The starting design is an antibody Fv modelled against a YmaF family protein from Bacillota, possibly just one domain of it. It sits across the target's strands, with CDR-H3 and CDR-L3 making much of the contact.

Target: MYTKVKSDPAHNHGSVTHTSCEQGHVHQCLDVTGPAVPTSGGSHSHHSEGWVLYEDGHSHYYKAISGPALPINNNYHVHNWDFYTTMDAGHRHRISGPDMPAYGV

Starting design: VH: EVQLVESGGGLVQPGGSLRLSCAASGFTFSNSFIHWVRQAPGKGLEWVASIYPGYGPTSYADSVKGRFTISADTSKNTAYLQMNSLRAEDTAVYYCAREDFDQLLGDHKNALDYWGQGTLVTVSS VL: DIQMTQSPSSLSASVGDRVTITCRASQSVRRNFLAWYQQKPGKAPKLLIYSASNLQSGVPSRFSGSRSGTDFTLTISSLQPEDFATYYCQQYLSFSVFTFGQGTKVELK

The two are predicted to dock like this:
Amino acid sequence: MYTKVKSDPAHNHGSVTHTSCEQGHVHQCLDVTGPAVPTSGGSHSHHSEGWVLYEDGHSHYYKAISGPALPINNNYHVHNWDFYTTMDAGHRHRISGPDMPAYGV
Amino acid sequence: EVQLVESGGGLVQPGGSLRLSCAASGFTFSNSFIHWVRQAPGKGLEWVASIYPGYGPTSYADSVKGRFTISADTSKNTAYLQMNSLRAEDTAVYYCAREDFDQLLGDHKNALDYWGQGTLVTVSS
Amino acid sequence: DIQMTQSPSSLSASVGDRVTITCRASQSVRRNFLAWYQQKPGKAPKLLIYSASNLQSGVPSRFSGSRSGTDFTLTISSLQPEDFATYYCQQYLSFSVFTFGQGTKVELK
């Protein structure tokens, strides 16, 4: 028996992270997700698109969708991400882990 | 090998409801977006809605928001379009189409690479 | 609020002709995210070109796509009998939200 998550106010999540290390470097990734999008399981997820910071003369584009909301405490939650960037300069990077907490379910 | 088969079209009166189905095979259903695109008789293509069945997020064209609901059942590899409060301007052939989206591959076409053959919805009194 | 304007709306051509169809975006298109489709009467659309210039697998090499600014062009280098159809461009707006041009019908002269 599944309990649906209550509707939250409009929100998004910030993220300050870095990519996997490939070919001897990482890229920093500064991101703000799109707004919450309802999922069929009664939770929500977020979309994100953007560019990692330039490093070693190049950058990578990403387009990704988060997992569902993971409650932590005091009505805050995070979402997990796991995706690869575009192939540029002969390689790509993986970005994974939680975003910054946001208030709500 | 990739196949999308629409069903559930038919004649319905204004204000009525209809549910379309899109049965998918030959690809990993949860690693794609499924789209509905419609085409009114003699007219061009109009994007309607999309769903990512893996996590379930949805998007809708403004023309159908609040009236149409897209959903998916991953156990049946099937997407659905529930159409309520139908209007004459909703008369169209409804296609389902695939956008390949595996985020562990990183590069995306941002295009609809496979389409079903469509199902006709006619809304008239 | 991005719109795609295709031109011409129709054209007549002979087998062997070079055919050019243009799709203009009202605003800048992100990363060449524009696709071209072919549709024959009574059939579903078929993807020809994605990302402005990449040929979809199984599509003949006589089809090509290019970009200049906000103008995107589909070219058929030597028109064949099976190429008489309606062609649509499609823009990726964001996260699987798409919009289509109004179409260009290519007819036998």
């Amino acid at each position: 028996m599944y309990t649906k998550v209550k509707s939250d106010p409009a929100h998004n999540h910030g993220s300050v992270t870095h990519t996997s290390c490939e070919q001897g470097h990482v890229h920093q990734c500064l991101d703000v997700t799109g707004p919450a999008v309802p999922t069929s399981g009664g939770s929500h997820s977020h979309h994100s698109e953007g560019w990692v910071l330039y490093e070693d003369g190049h950058s990578h584009y990403y387009k990704a969708i988060s997992g569902p909301a993971l409650p932590i405490n005091n009505n805050y939650h995070v979402h997990n991400w796991d995706f690869y960037t575009t192939m540029d300069a002969g390689h790509r990077h993986r970005i994974s882990g939680p975003d910054m907490p946001a208030y709500g379910v | 090998e990739v196949q999308l088969v629409e069903s559930g079209g038919g004649l319905v009166q204004p204000g009525g409801s209809l549910r379309l189905s899109c049965a998918a095979s030959g690809f990993t259903f949860s690693n794609s977006f499924i789209h509905w695109v419609r085409q009114a008789p003699g007219k061009g293509l109009e994007w309607v809605a999309s769903i990512y069945p893996g996590y379930g997020p949805t998007s809708y064209a403004d023309s159908v928001k609040g009236r149409f609901t897209i959903s998916a059942d991953t156990s049946k590899n099937t997407a659905y379009l529930q159409m309520n409060s139908l209007r004459a301007e909703d008369t169209a052939v409804y296609y389902c189409a695939r956008e390949d989206f595996d985020q562990l591959l990183g590069d995306h076409k941002n295009a609809l690479d496979y389409w079903g053959q469509g199902t006709l919805v006619t809304v008239s009194s | 609020d991005i719109q795609m304007t295709q031109s011409p709306s129709s054209l007549s051509a002979s087998v062997g002709d070079r055919v050019t169809i243009t799709c203009r975006a009202s605003q800048s298109v992100r990363r060449n995210f524009l696709a071209w489709y072919q549709q024959k009467p009574g059939k579903a659309p078929k993807l020809l070109i994605y990302s402005a210039s990449n040929l979809q697998s199984g599509v003949p090499s006589r089809f090509s796509g290019s970009r200049s600014g906000t103008d995107f062009t589909l070219t058929i280098s030597s028109l064949q009998p099976e190429d008489f159809a309606t062609y649509y461009c499609q823009q990726y707006l964001s996260f699987s939200v798409f919009t289509f041009g109004q179409g260009t019908k290519v007819e036998l002269k």

A structure prediction model supplies every structure and outcome here, so none is measured. Numbering is sequential along each chain. Binder residues carry a VH or VL label, and unlabelled residues are the target's.

In CDR-H3, VH Glu99 forms a salt bridge with Lys63, VH Phe101 lies against Lys63 and Ile65, and VH Gln103 hydrogen-bonds to nearby backbone. CDR-H2 reaches Val37 and Ile65, while the light chain covers Glu49, Trp51 and Tyr61. Each candidate is built on and compared with the best so far, the working design, which is initially this one.

The first candidate combines VH Y52N, G56L, P57F and L104R, and is expected to bind about as well as the start. In CDR-H2, VH Asn52 keeps the Ile65 contact, VH Leu56 reaches Ser40, and VH Phe57 adds Ser45, His46 and His47. However, VH Tyr55 leaves Gly67 and Pro68, and in CDR-H3, VH Arg104 gives up the leucine's packing with Asp82 and Tyr84. Gains and losses may cancel, and nothing is kept.

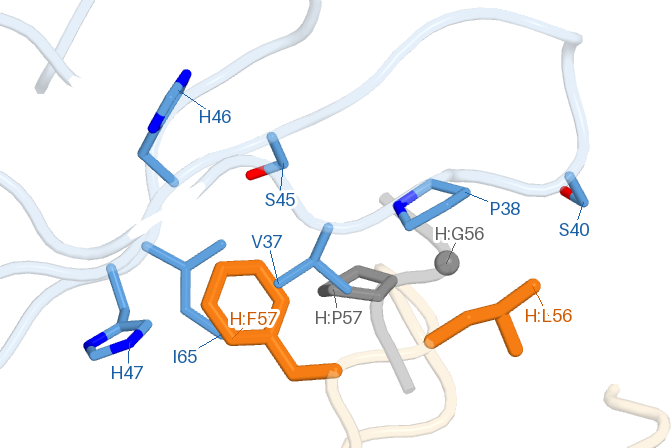
VH P57F and G56L near Val37, Ser40, His47 and Ile65, with old side chains gray, new ones orange and target residues blue. Throughout, dashed lines are the polar contacts of just the one model drawn; only those that persist from model to model count as bonds in the text.

VH F101W is expected to be a much weaker binder. The phenylalanine rests against Lys63 and Ile65, but with tryptophan the model cannot place the Fv reliably. The larger ring may not fit there.

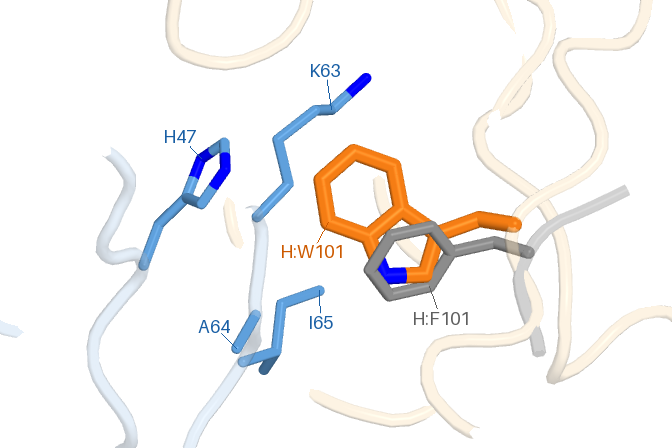
VH F101W with Lys63, Ala64 and Ile65.

With VH Q103F, predicted binding falls sharply. The glutamine touches Ala64 and Phe83 and hydrogen-bonds to the backbone of Ile65 and Tyr84. Phenylalanine has no polar group to replace the amide, which may be why no dependable pose emerges.

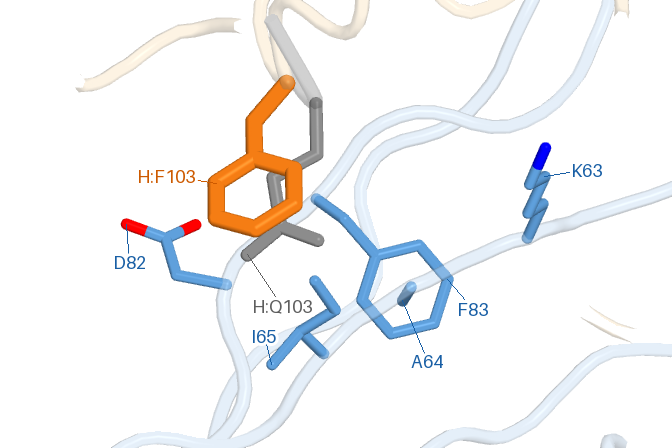
VH Q103F with Ala64, Ile65 and Phe83.

Combining VH F101Y with VL Y92F, S94E and F95Y gives a far weaker predicted binder, again with an uncertain pose. In CDR-L3, VL Phe92 lacks the hydroxyl that bonded to Glu49, and VL Glu94 brings a negative charge near that same acid. Two contacting phenylalanines also gain hydroxyls, so the cause cannot be singled out.

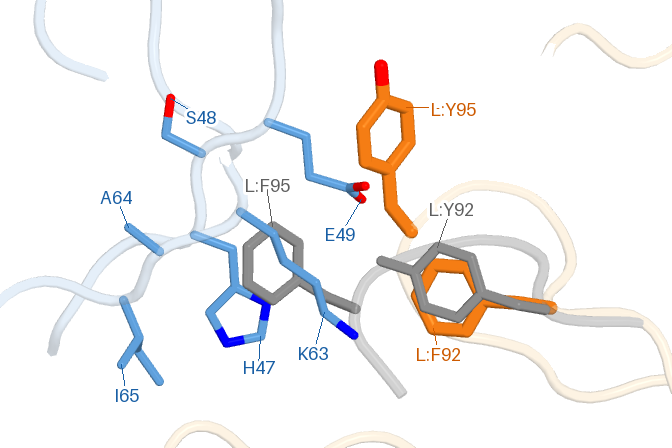
VL F95Y and Y92F near His47, Glu49 and Lys63, with the variant laid onto the earlier design's pose.

The VL set R30K, F33I, Y92M and F95Y is also expected to bind far more weakly. It alters a salt bridge to Glu49 and a ring contact with Tyr61 in CDR-L1, plus both CDR-L3 aromatics around Glu49 and Lys63. Without a trustworthy pose, the new contacts are unknown.

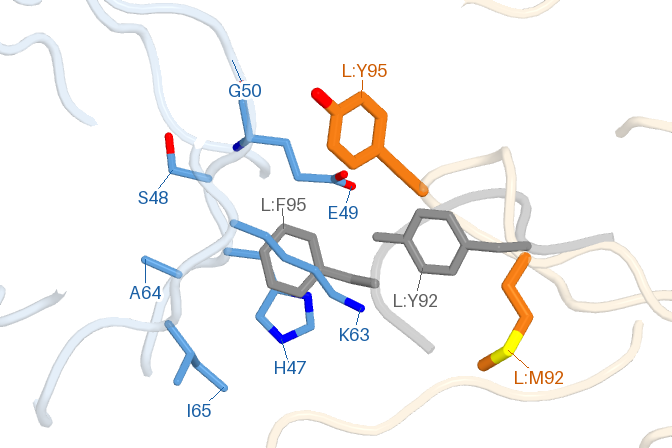
VL F95Y and Y92M near Glu49 and Lys63, with the variant laid onto the earlier design's pose.

VH N110F, in CDR-H3, is expected to be a stronger binder and becomes the working design. The asparagine's hydrogen bond to Lys63 gives way to a ring lying against Tyr61, Lys63 and Thr86. VH Phe33 also settles against His47 and Lys63, while CDR-H2 sheds some contacts. Lysine has a long hydrocarbon stem, and covering it and its neighbours seems worth more than the lost bond.

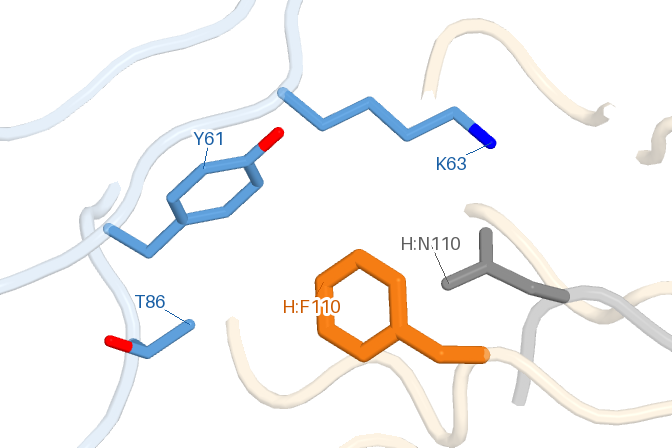
VH N110F with Tyr61, Lys63 and Thr86.

Pairing VH F101D with VL Y92T yields a much weaker predicted binder that the model cannot dock with confidence. Both rings flanked Lys63, and the tyrosine hydrogen-bonded to it and to Glu49. Aspartate could in principle pair with the lysine, but these small polar residues probably leave too much surface uncovered.

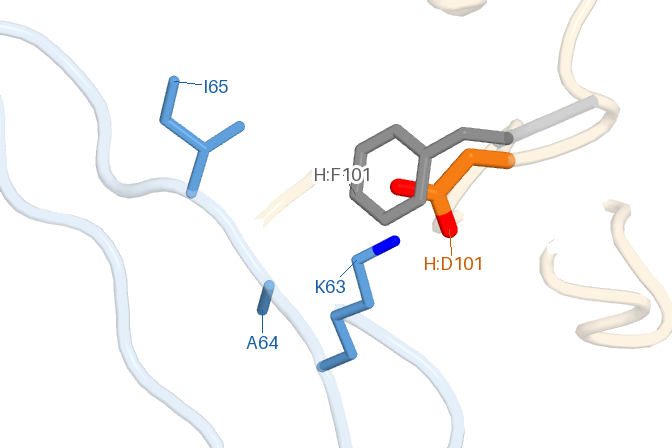
VH F101D with Lys63, Ala64 and Ile65.

VH L105E leaves expected binding essentially unchanged and is not adopted. The leucine's backbone hydrogen-bonded to Arg92, whereas the glutamate only grazes it and forms no salt bridge. VH Leu104 picks up Tyr84, perhaps compensating.

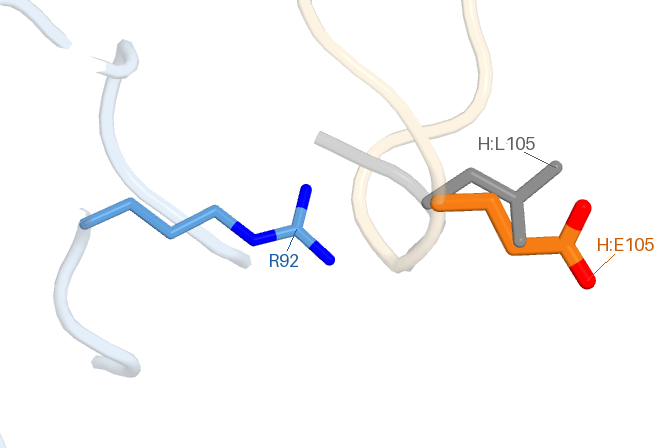
VH L105E with Arg92.

VH Q103V together with VL S94H is expected to be a far weaker binder. Valine still touches Ala64 and Phe83, but the glutamine's hydrogen bonds to the backbone of Ile65, Asp82 and Tyr84 disappear. The histidine, like the serine before it, only brushes Glu49. The lost bonds are the likelier cause, though neither mutation is tested alone.

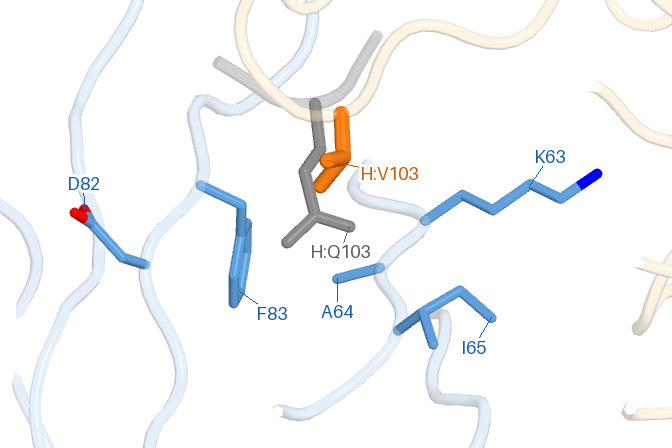
VH Q103V with Ala64, Ile65, Asp82 and Phe83.

VH Y55N with P57F makes a stronger predicted binder, and both are carried forward. The tyrosine lay against Thr39, Ser45 and Ile65, whereas the smaller asparagine touches Val37 and hydrogen-bonds to Ser45 and His47. VH Phe57 keeps the proline's Val37 contact and adds His47, which VH Tyr52 now meets too. Rings plus a polar partner plausibly suit a histidine, but the credit belongs to the pair.

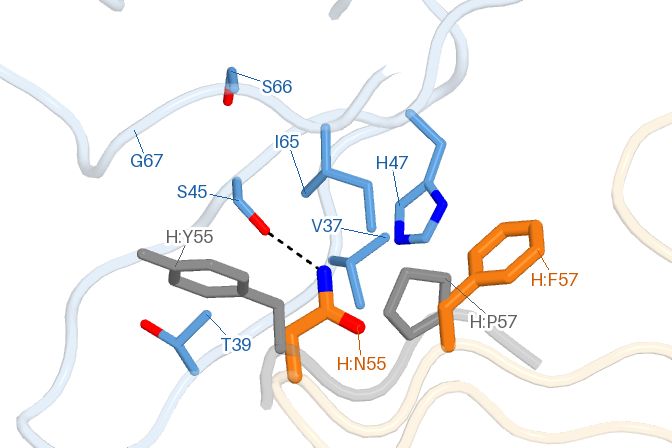
VH Y55N and P57F with Val37, Ser45 and His47.

For VH F101L, L105V and G106Q plus VL F95I, expected binding is much weaker and the pose unresolved. Branched side chains replace the rings over Lys63 and Ile65 and along His47, Ser48 and Glu49. The other mutations alter the CDR-H3 stretch beside Arg92, where losing glycine may restrict the loop. Any of these could contribute.

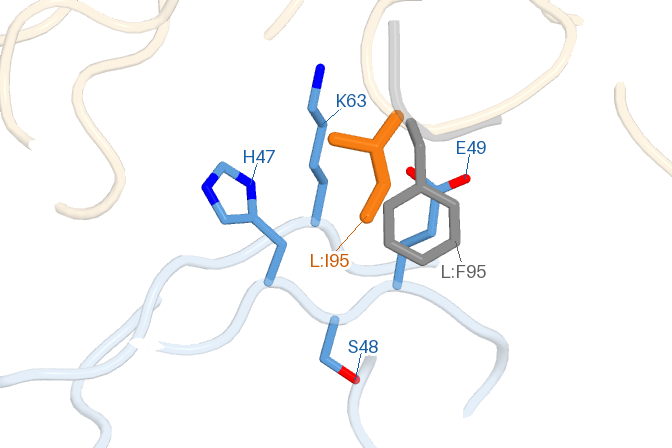
VL F95I with His47, Ser48, Glu49 and Lys63.

A candidate with VH F33E and G106Y and VL R31L and F33Y is predicted to bind far more weakly. VH Glu33, in CDR-H1, trades packing with His47 and Lys63 for a salt bridge to the lysine, and VH Tyr106 reaches Arg92, which glycine hardly met. Both VL replacements keep their packing partners, but the arginine's hydrogen bond to Tyr61 goes, as does the one from VL Tyr92 to Lys63. The new salt bridge apparently cannot offset the losses.

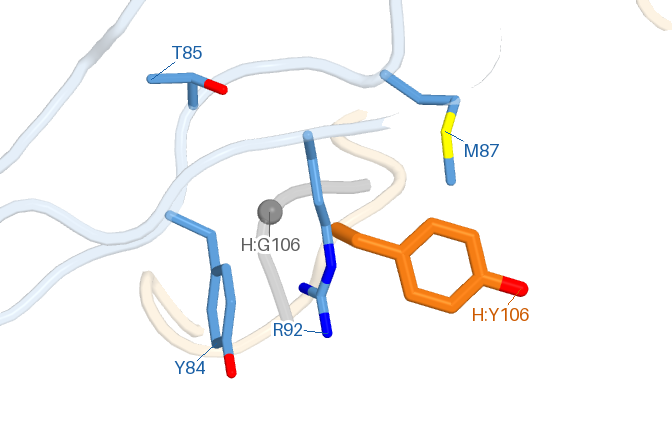
VH G106Y with Tyr84, Met87 and Arg92.

VH L104Y and H108F with VL F33I and S94R are expected to give a stronger binder, and all four join the working design. Where serine made only glancing contact, VL Arg94 forms a salt bridge with Asp31 and hydrogen-bonds to Ser48 and the backbone of Val32 and Glu49. A long, positive side chain suits this acidic patch. VH Phe108 presses on Lys63, which the histidine skimmed, VL Ile33 adds Trp51 to its Tyr61 contact, and VH Tyr104 stays against Asp82. The arginine's network is the most striking change, but its share is not isolated.

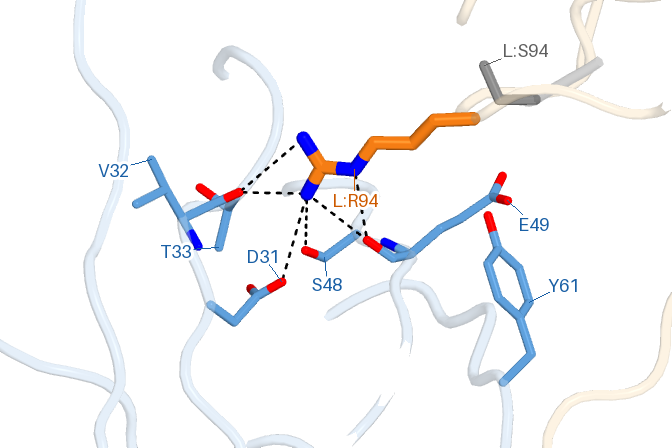
VL S94R with Asp31, Val32, Ser48 and Glu49.

Adding VH L105F and VL S96N produces a much weaker predicted binder. The local contacts do not explain this, since the respective hydrogen bonds to Arg92 and Lys63 both survive. Farther away, VH Tyr52 and VH Asn55 lose His47, suggesting a shift in how the Fv sits.

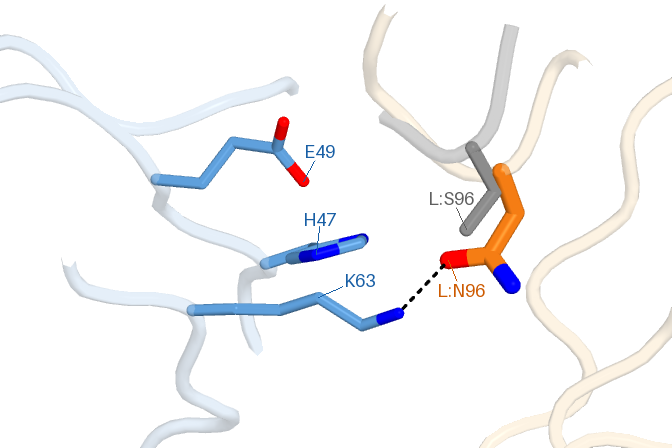
VL S96N with His47, Glu49 and Lys63.

VH F33L is expected to be a weaker binder. The ring lay against His47 and Lys63, while leucine only just reaches Lys63 and Ile65. VH Tyr52 loses His47, and VH Asn55 swaps its bond to that histidine for bonds to Ser40. The phenylalanine may help seat CDR-H2.

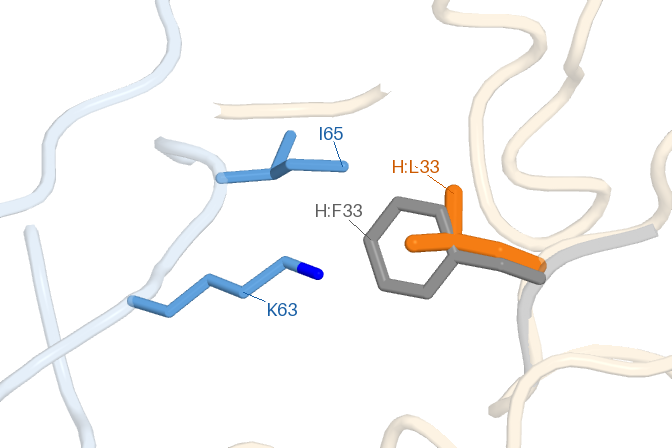
VH F33L with Lys63 and Ile65, with the old binder laid onto the new pose.

VH F101L alone lowers predicted binding steeply. Leucine keeps Lys63 but loses Ile65, and VL Arg94 lets go of Asp31 and Ser48, despite a new salt bridge from VH Asp107 to Arg92. Since the larger tryptophan also fares badly, this site seems to need phenylalanine's particular size and shape.

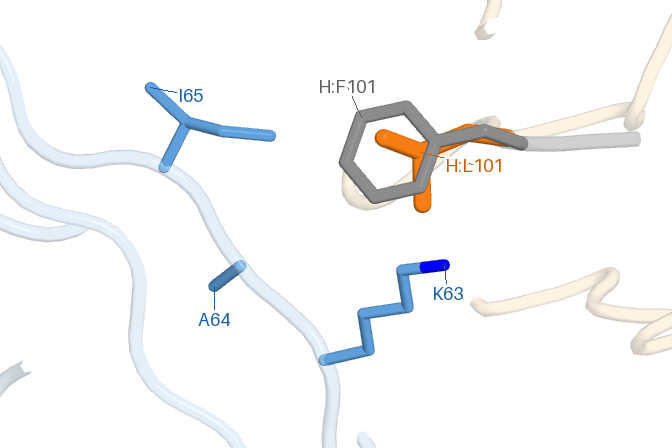
VH F101L with Lys63, Ala64 and Ile65.

The best design overall carries VH Y55N, P57F, L104Y, H108F and N110F with VL F33I and S94R. Its interface is confidently modelled, and it is expected to be a far stronger binder than the start.

Final design: VH: EVQLVESGGGLVQPGGSLRLSCAASGFTFSNSFIHWVRQAPGKGLEWVASIYPGNGFTSYADSVKGRFTISADTSKNTAYLQMNSLRAEDTAVYYCAREDFDQYLGDFKFALDYWGQGTLVTVSS VL: DIQMTQSPSSLSASVGDRVTITCRASQSVRRNILAWYQQKPGKAPKLLIYSASNLQSGVPSRFSGSRSGTDFTLTISSLQPEDFATYYCQQYLRFSVFTFGQGTKVELK

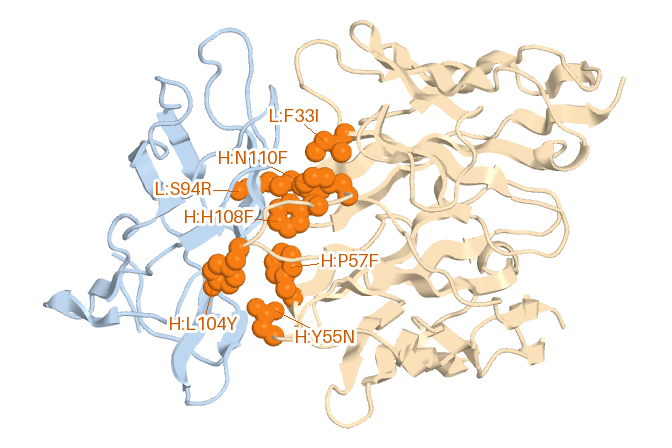
The final complex, with the target pale blue, the binder pale orange and side chains that differ from the start as orange spheres.

For this target, the predictions favor aromatic cover around Lys63 and its neighbours His47, Tyr61 and Ile65, supplied by phenylalanines at VH 33, 101, 108 and 110. VH Glu99, VL Tyr92 and VL Ser96 provide the lysine's polar partners. They also favor side chains that make well-placed hydrogen bonds: glutamine at VH 103 for the target's backbone and, within their combinations, asparagine at VH 55 beside phenylalanine at VH 57, and arginine at VL 94 for the Asp31 and Glu49 patch.

The predictions argue against resizing VH Phe101, swapping VH Phe33 for leucine, or making VH 103 hydrophobic. VL Tyr92 and VL Phe95 look worth keeping, though they are only ever changed alongside other residues. Acids introduced near Lys63 or Arg92 bring no predicted gain in these candidates, so an opposite charge nearby is not reason enough for a mutation.